User: The target is a relaxase/mobilization nuclease domain-containing protein from Enterobacterales.

Target sequence: MIVGFSRHGTGGGSGPVGYVTDKTRPGREDSPPEVLRGSPEATRNLIDSLDFRHKYTSGVLSFAPEEKVTPEMEQYFMDRFEQVAFAGLEADQYNILWVRHTHAGHHELHFVTPRVELSTGKSLNIRPPGDAAKQAFDDLRSEINARYGLADPDDPRRVRSLSLIMS

Starting minibinder: QRMKLKSAVAILEVLGEMHPEVKEEYQELIDELERTNPDGTLSEESEKKFYEFNRKHRPAYTGKLYDDDDEAQ

In silico complex, binder last:
Amino acid sequence: MIVGFSRHGTGGGSGPVGYVTDKTRPGREDSPPEVLRGSPEATRNLIDSLDFRHKYTSGVLSFAPEEKVTPEMEQYFMDRFEQVAFAGLEADQYNILWVRHTHAGHHELHFVTPRVELSTGKSLNIRPPGDAAKQAFDDLRSEINARYGLADPDDPRRVRSLSLIMS
Amino acid sequence: QRMKLKSAVAILEVLGEMHPEVKEEYQELIDELERTNPDGTLSEESEKKFYEFNRKHRPAYTGKLYDDDDEAQ
Repeated sequence: MIVGFSRHGTGGGSGPVGYVTDKTRPGREDSPPEVLRGSPEATRNLIDSLDFRHKYTSGVLSFAPEEKVTPEMEQYFMDRFEQVAFAGLEADQYNILWVRHTHAGHHELHFVTPRVELSTGKSLNIRPPGDAAKQAFDDLRSEINARYGLADPDDPRRVRSLSLIMS
Repeated sequence: QRMKLKSAVAILEVLGEMHPEVKEEYQELIDELERTNPDGTLSEESEKKFYEFNRKHRPAYTGKLYDDDDEAQ
């Protein structure tokens, strides 16, 4: 499993939210995107309400074509990702949208989170610059891969499915 | 930097959906903020009401939420 982040999130919410939810893009008709958590409308409206230069963070948990991902695994991966990303926050202090994609022949869990902490309205960055944040998400990836016997992202035979939604 | 009215309203709408048992209290605050801030800015008095309302419904969080590089625009 690979954890990928979009390079930046300076645009409005319709770009990232539209990309992850749009059922009409090529190849999606027989395997449409499925919202797993959150509300596309709420996430878009939150992003569009912000005056920050960086309005959202988005990315993907991406799995190898041979890897079978169950609904129970999805719940665990989303829970663990949120625990790491929003460490020290309660569930009502952040907003996140999760969308499943399977149309590319492998499992993907896309996320979009507005860069706002909900109790204060202050900017929230789940992946600040520096090695500490990088290490936290690398440790999460390694834990999940070891627990479920998933592919090592450093194996050169693995297909990387990182999607850059917005830049 | 001071939060805008649109941000406060969007936040309170999300929080009201997360706390359906007190959703009417969230809606009452939204209505008050919209009525008292017709130009779309959030007055210092209105911003204090937003913080006090959220403190009433949750324990205060005292940890650092983000590093200094991403704190402001």

Expert: All structures and shifts in binding described here are computed predictions, and none has been checked by measurement.

User: The first step changes the binder with A10F and L65N. What happens?

Expert: A10, in the binder's first helix, rests against target L46, and loop residue L65 against target E117. Predicted affinity is about the same, so the starting design remains the reference, the best so far. F10 also reaches target N45 and S49, but N65 has no steady contact and binder K6 loses its salt bridge to target D51. Gains and losses may cancel.

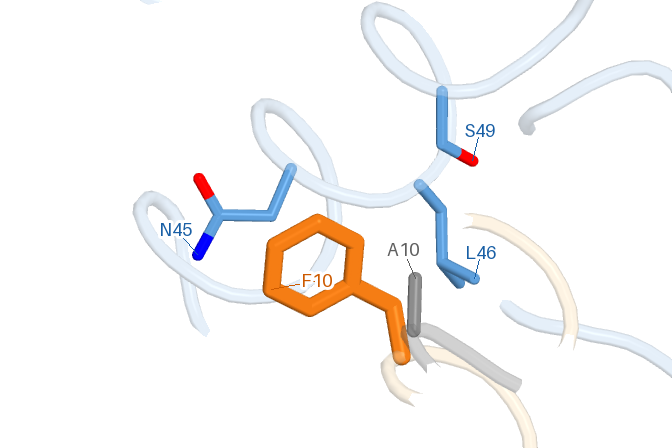
A10F beside target N45, L46 and S49, with the old side chain gray, the new one orange and target residues blue. Each close-up shows one of several predicted models, with close polar atoms joined by dashes; the text follows the consensus of the predictions, so the two can differ.

User: What about A10E with R58L?

Expert: A10 lies on target L46, while R58, in helix 3, packs on target D92 and S119 and forms a salt bridge with D92. The calculation has no real preference. E10 spreads over target N45, L46 and S49, and L58 keeps the packing without the charge. That salt bridge and K6's both vanish, so neither seems essential.

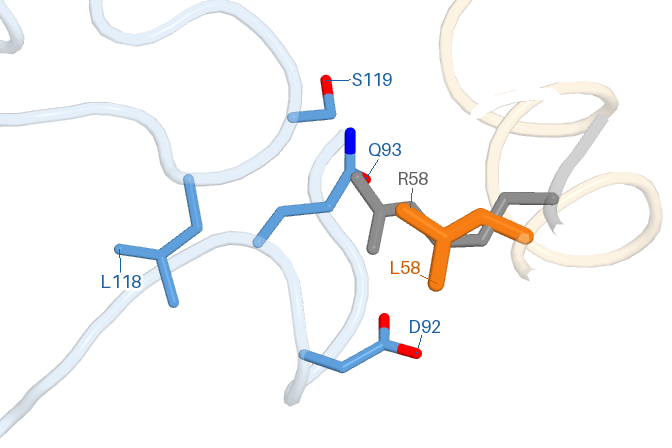
R58L with target D92, Q93, L118 and S119.

User: And R58N with Y66F?

Expert: R58 again gives up its pairing with target D92, and loop residue Y66 only grazes target S123, L124 and N125. Predicted binding holds level. N58 hardly reaches D92, while F66 settles on target E117 and L124, which could offset the loss.

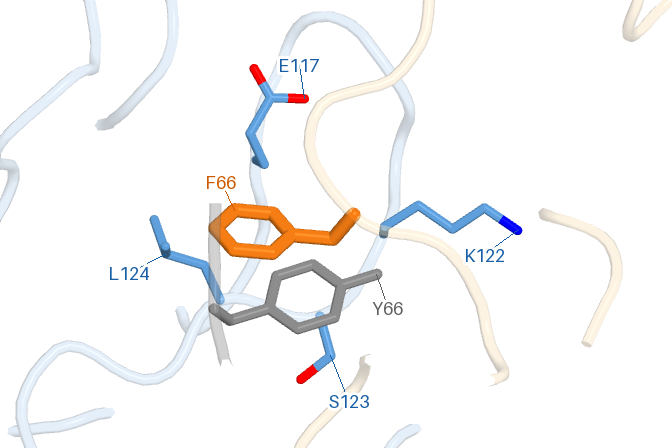
Y66F near target E117 and L124, with the old binder overlaid on the new pose.

User: How do H19N and R58K fare?

Expert: Both old residues engage target D92, H19 through packing and a hydrogen bond from the loop after helix 1. This is a poorer predicted binder. N19 has no steady contact, K58 merely brushes D92, and binder Y51 loses its hydrogen bond to the backbone of target T120. Since other R58 replacements are tolerated, losing the histidine is the likelier cause.

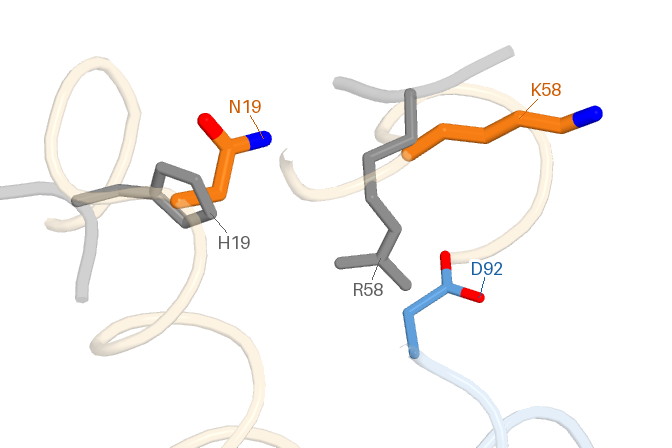
R58K and H19N around target D92, with the old binder overlaid on the new pose.

User: Next are M18H and Y61L.

Expert: M18, in helix 1, lies across target D92 and L118, and Y61, in helix 3, packs on target L89. The pair is disfavored by the calculation. The binder shifts, H18 keeps only D92, and L61 leaves L89. Either loss of hydrophobic packing could be responsible.

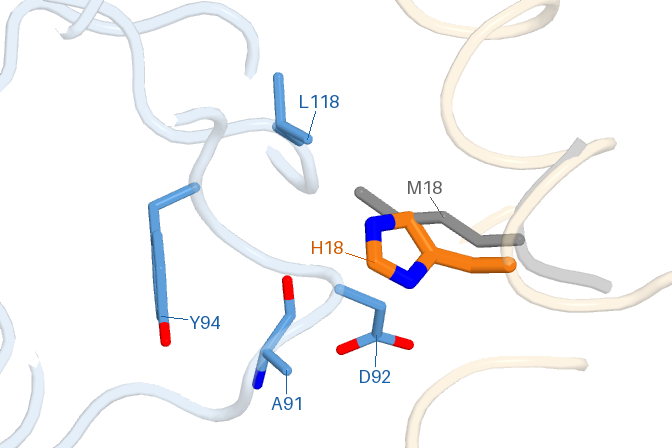
M18H among target A91, D92, Y94 and L118.

User: What do Y61F and L65V do?

Expert: Y61 sits on target L89 and L65 on target E117. Predicted affinity is essentially unchanged. F61 retains L89 and adds target Q93, while V65 makes no lasting contact. The tyrosine hydroxyl and the leucine's contact both look dispensable.

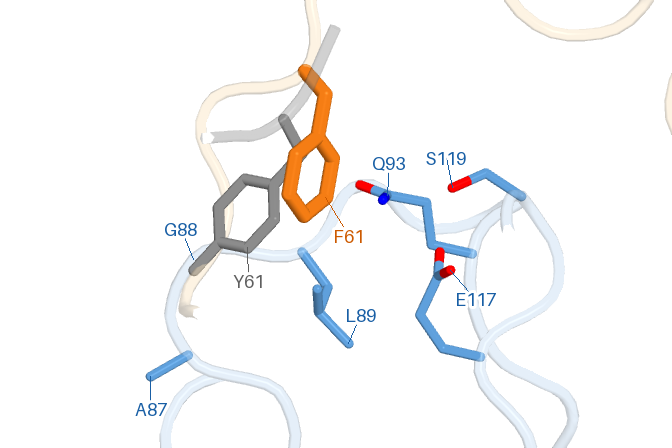
Y61F near target L89 and Q93.

User: And K6E together with I11S?

Expert: In helix 1, K6 packs on target S49 and pairs with target D51, and I11 packs on target L118. Predicted affinity is lower. The pose moves, and although E6 and S11 still touch S49 and L118, the salt bridge goes, as does Y51's hydrogen bond. A carboxylate near D51 may be repelled, and serine offers a leucine little hydrophobic surface.

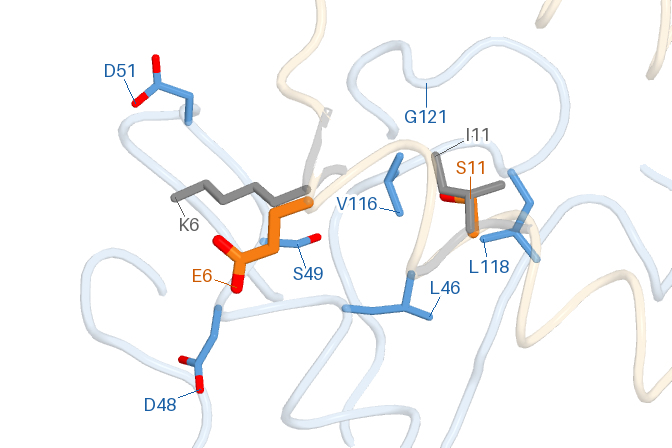
K6E and I11S facing target S49, D51 and L118.

User: What comes of D67Y and E71P?

Expert: Both lie near the binder's C-terminus, where D67 has no steady partner and E71 just skims target S123. The calculation rates the result about equal. The pose shifts, but neither new residue holds on to the target, suggesting that these positions contribute little.

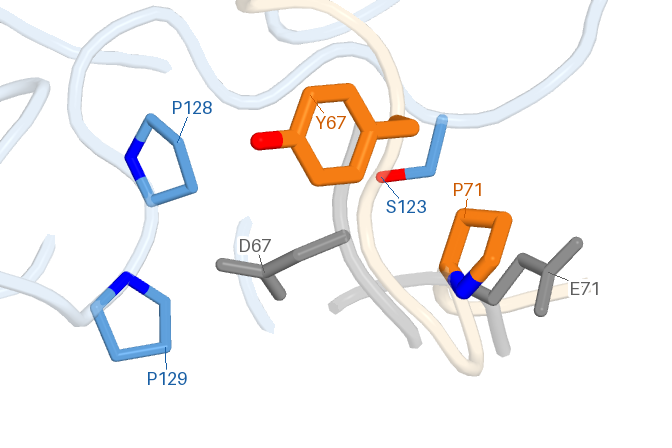
E71P and D67Y with target S123, P128 and P129.

User: How about H19K with N54Y?

Expert: H19 hydrogen-bonds to target D92, and N54, in helix 3, to the backbone of target S119. This is a far poorer predicted binder. Y54 hydrogen-bonds to D92, but K19 finds no stable partner and the binder moves. Its L15 leaves target L118, its F50 leaves target T120, and Y51's hydrogen bond breaks. The bulky tyrosine may pry this region apart, compounding the loss of histidine.

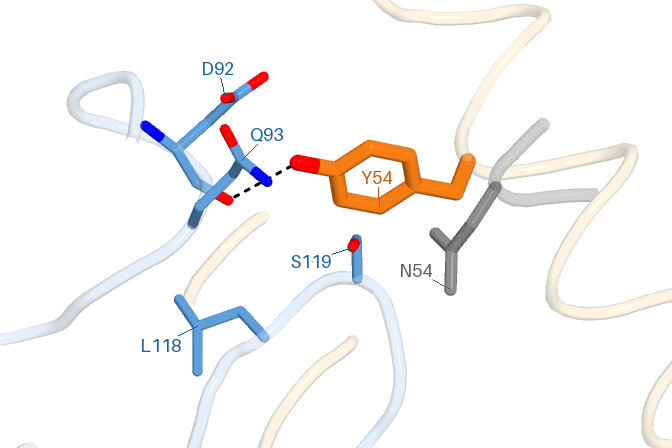
N54Y beside target D92, Q93, L118 and S119.

User: What about P59S and Y66V?

Expert: P59, in helix 3, has no steady target contact, and Y66 lightly touches target S123 to N125. The pair is favored by the calculation, and the new reference carries both changes. The pose shifts, yet neither new residue makes a steady contact, so contacts do not explain the gain. Removing proline might relax the helix, but that is conjecture.

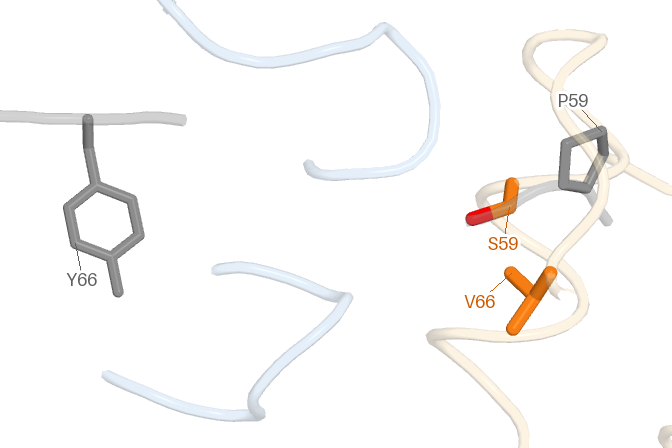
Y66V and P59S, with the old binder overlaid on the new pose and no target residue near enough to draw.

User: From there, what do K6Y and F50I do?

Expert: K6 contacts target S49 and D51, and F50, in helix 3, packs on target T120. Predicted affinity is much lower. Y6 keeps only S49, and I50 has no steady contact. Binder K4 also leaves D51, and Y51 stops packing on T120. Two parts of the interface loosen together, so the blame cannot be divided.

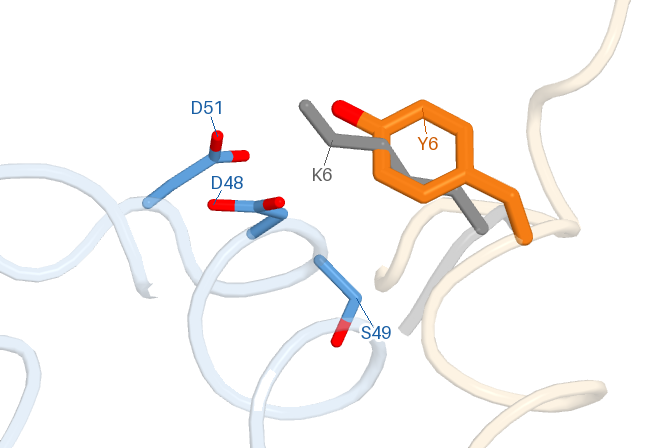
K6Y near target D48, S49 and D51.

User: And K6R with F50M?

Expert: These replace the same lysine at target S49 and D51 and the same ring on target T120. The calculation strongly disfavors them. R6 stays on S49 and hydrogen-bonds to the backbone of target D48, but both it and K4 miss D51, and M50 slips off T120. Keeping a positive charge and a hydrophobic side chain is apparently not enough.

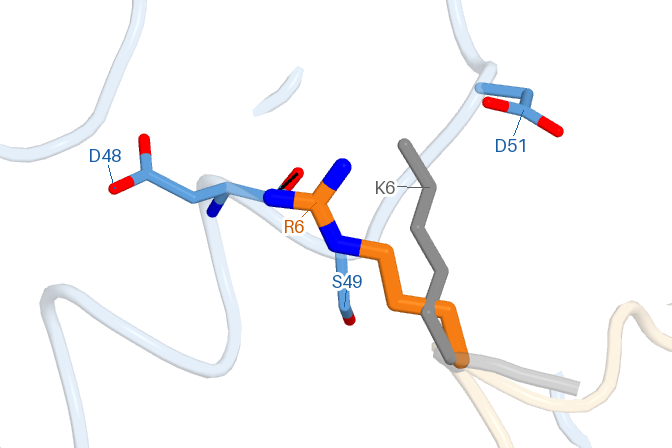
K6R near target D48, S49 and D51.

User: What if F50M comes with N54Q?

Expert: F50 rests on target T120, and in this reference N54 only brushes target L118 and S119. Predicted affinity is far lower. Q54 hydrogen-bonds to the L118 backbone and packs on S119, but M50 is again disengaged, Y51 stops packing on T120, and H19 lets go of target D92. Every replacement of F50 accompanies a large predicted loss, which points to its ring, though it is never changed alone.

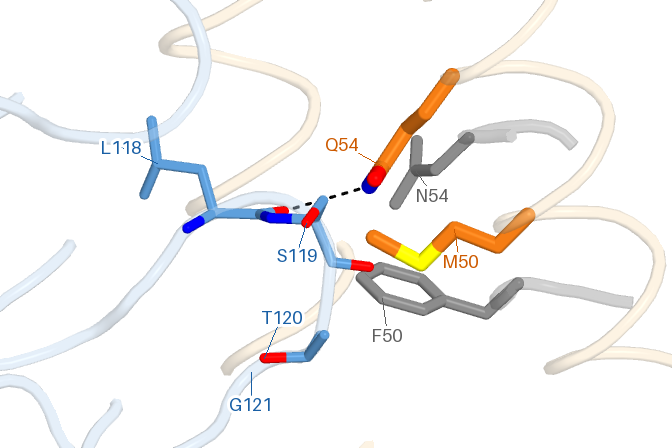
N54Q and F50M along target L118 to G121.

User: How do M3N and M18I turn out?

Expert: M3, near the binder's N-terminus, grazes target T120 and G121, and M18 now packs on target D92 alone. The result is a much poorer predicted binder. N3 drifts toward target S49 and D51, and I18 scarcely meets D92. Binder K4 loses D51, and S7 its hydrogen bond to the S49 backbone. Methionine's long, flexible chain may suit position 18 better than a branched one.

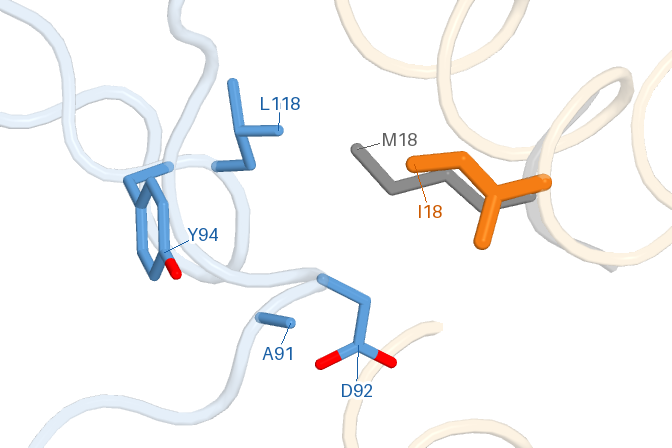
M18I among target A91, D92, Y94 and L118.

User: Next, S7D and Y51W.

Expert: S7, in helix 1, hydrogen-bonds to the backbone of target S49, while Y51 packs on target T120 and bonds to its backbone. These changes are heavily disfavored by the calculation. No reliable binding pose emerges, so new contacts cannot be read. Both remove a hydroxyl and add charge or bulk, which these sites may not accommodate.

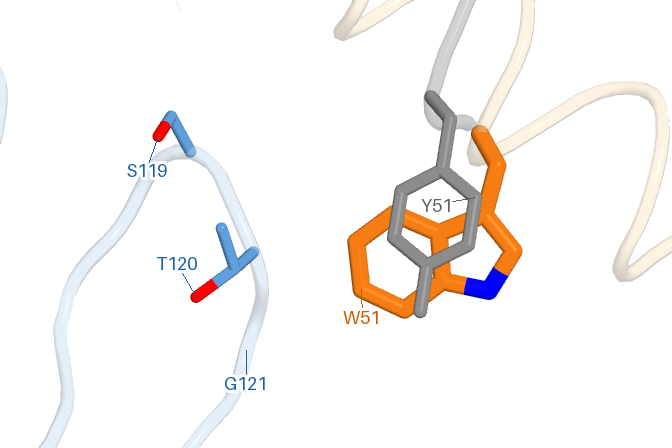
Y51W with target S119, T120 and G121.

User: What about A10V with E21K?

Expert: A10 touches target L46, and loop residue E21 has no steady partner. Predicted affinity is higher, and both changes join the reference. V10 covers target N45, L46 and S49, and binder V14 now packs on L46, while K21 stays free. A compact hydrophobic group plausibly fits well here. However, phenylalanine and glutamate reach the same residues in steps with no predicted gain, and the charge reversal at 21 may contribute.

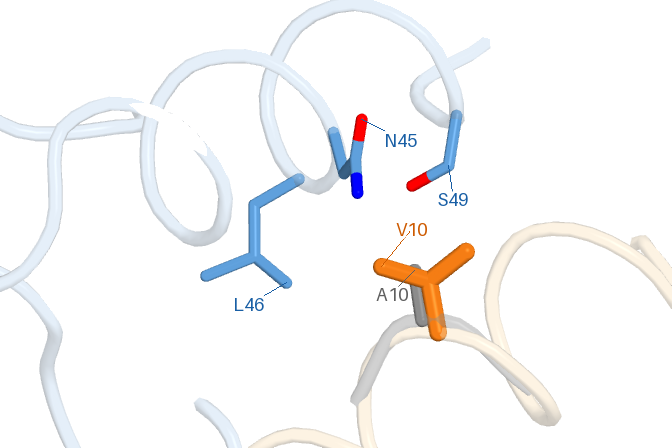
A10V against target N45, L46 and S49.

User: And M3Q with A72P?

Expert: M3 brushes target T120 and G121, and A72, at the binder's far end, has no steady contact. This is a comparable predicted binder, so the reference stands. Q3 and P72 stay just as peripheral, although the pose shifts and S7's hydrogen bond is lost. This tolerance hints that M18I matters more than M3N in their shared step.

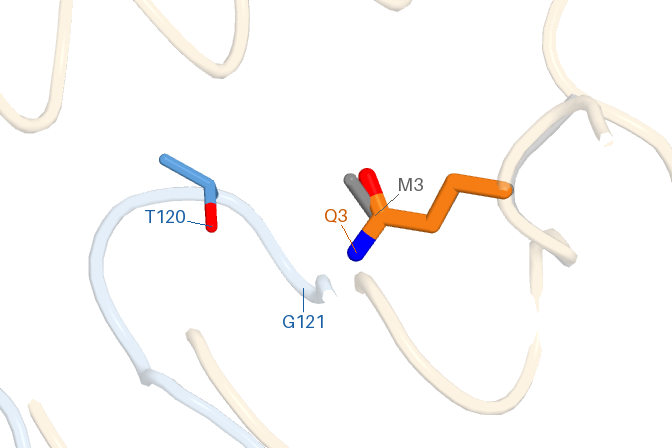
M3Q near target T120 and G121.

User: Which design is best overall, and what does this target want?

Expert: The best predicted binder is the starting design plus A10V, E21K, P59S and Y66V: QRMKLKSAVVILEVLGEMHPKVKEEYQELIDELERTNPDGTLSEESEKKFYEFNRKHRSAYTGKLVDDDDEAQ

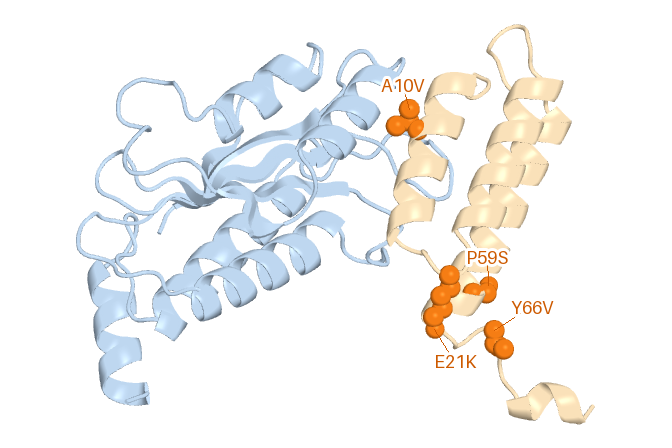
The whole final complex, with the target pale blue, the binder pale orange and side chains that differ from the start as orange spheres.

The predictions favor a binder that grips two patches, though paired changes make each position's role an inference. Against target N45 to D51, they favor compact hydrophobic V10 and V14 on L46, small polar S7 at the S49 backbone, and lysines at binder positions 4 and 6.

Against target D92 and L118 to T120, they favor hydrophobic I11 and L15 on L118, flexible M18 and hydrogen-bonding H19 on D92, aromatic F50 and Y51 on T120, and modestly sized, polar N54 at the S119 backbone. At the edge, binder position 61 accepts either tyrosine or phenylalanine, while 58, 65 and the C-terminal tail are permissive. Serine at 59 with valine at 66 is preferred without an evident contact.

The calculations argue against replacing F50, H19 or M18, placing acids at binder positions 6 or 7, and enlarging 51 or 54. New hydrogen bonds do not appear to make up for lost contacts at target D92 and T120.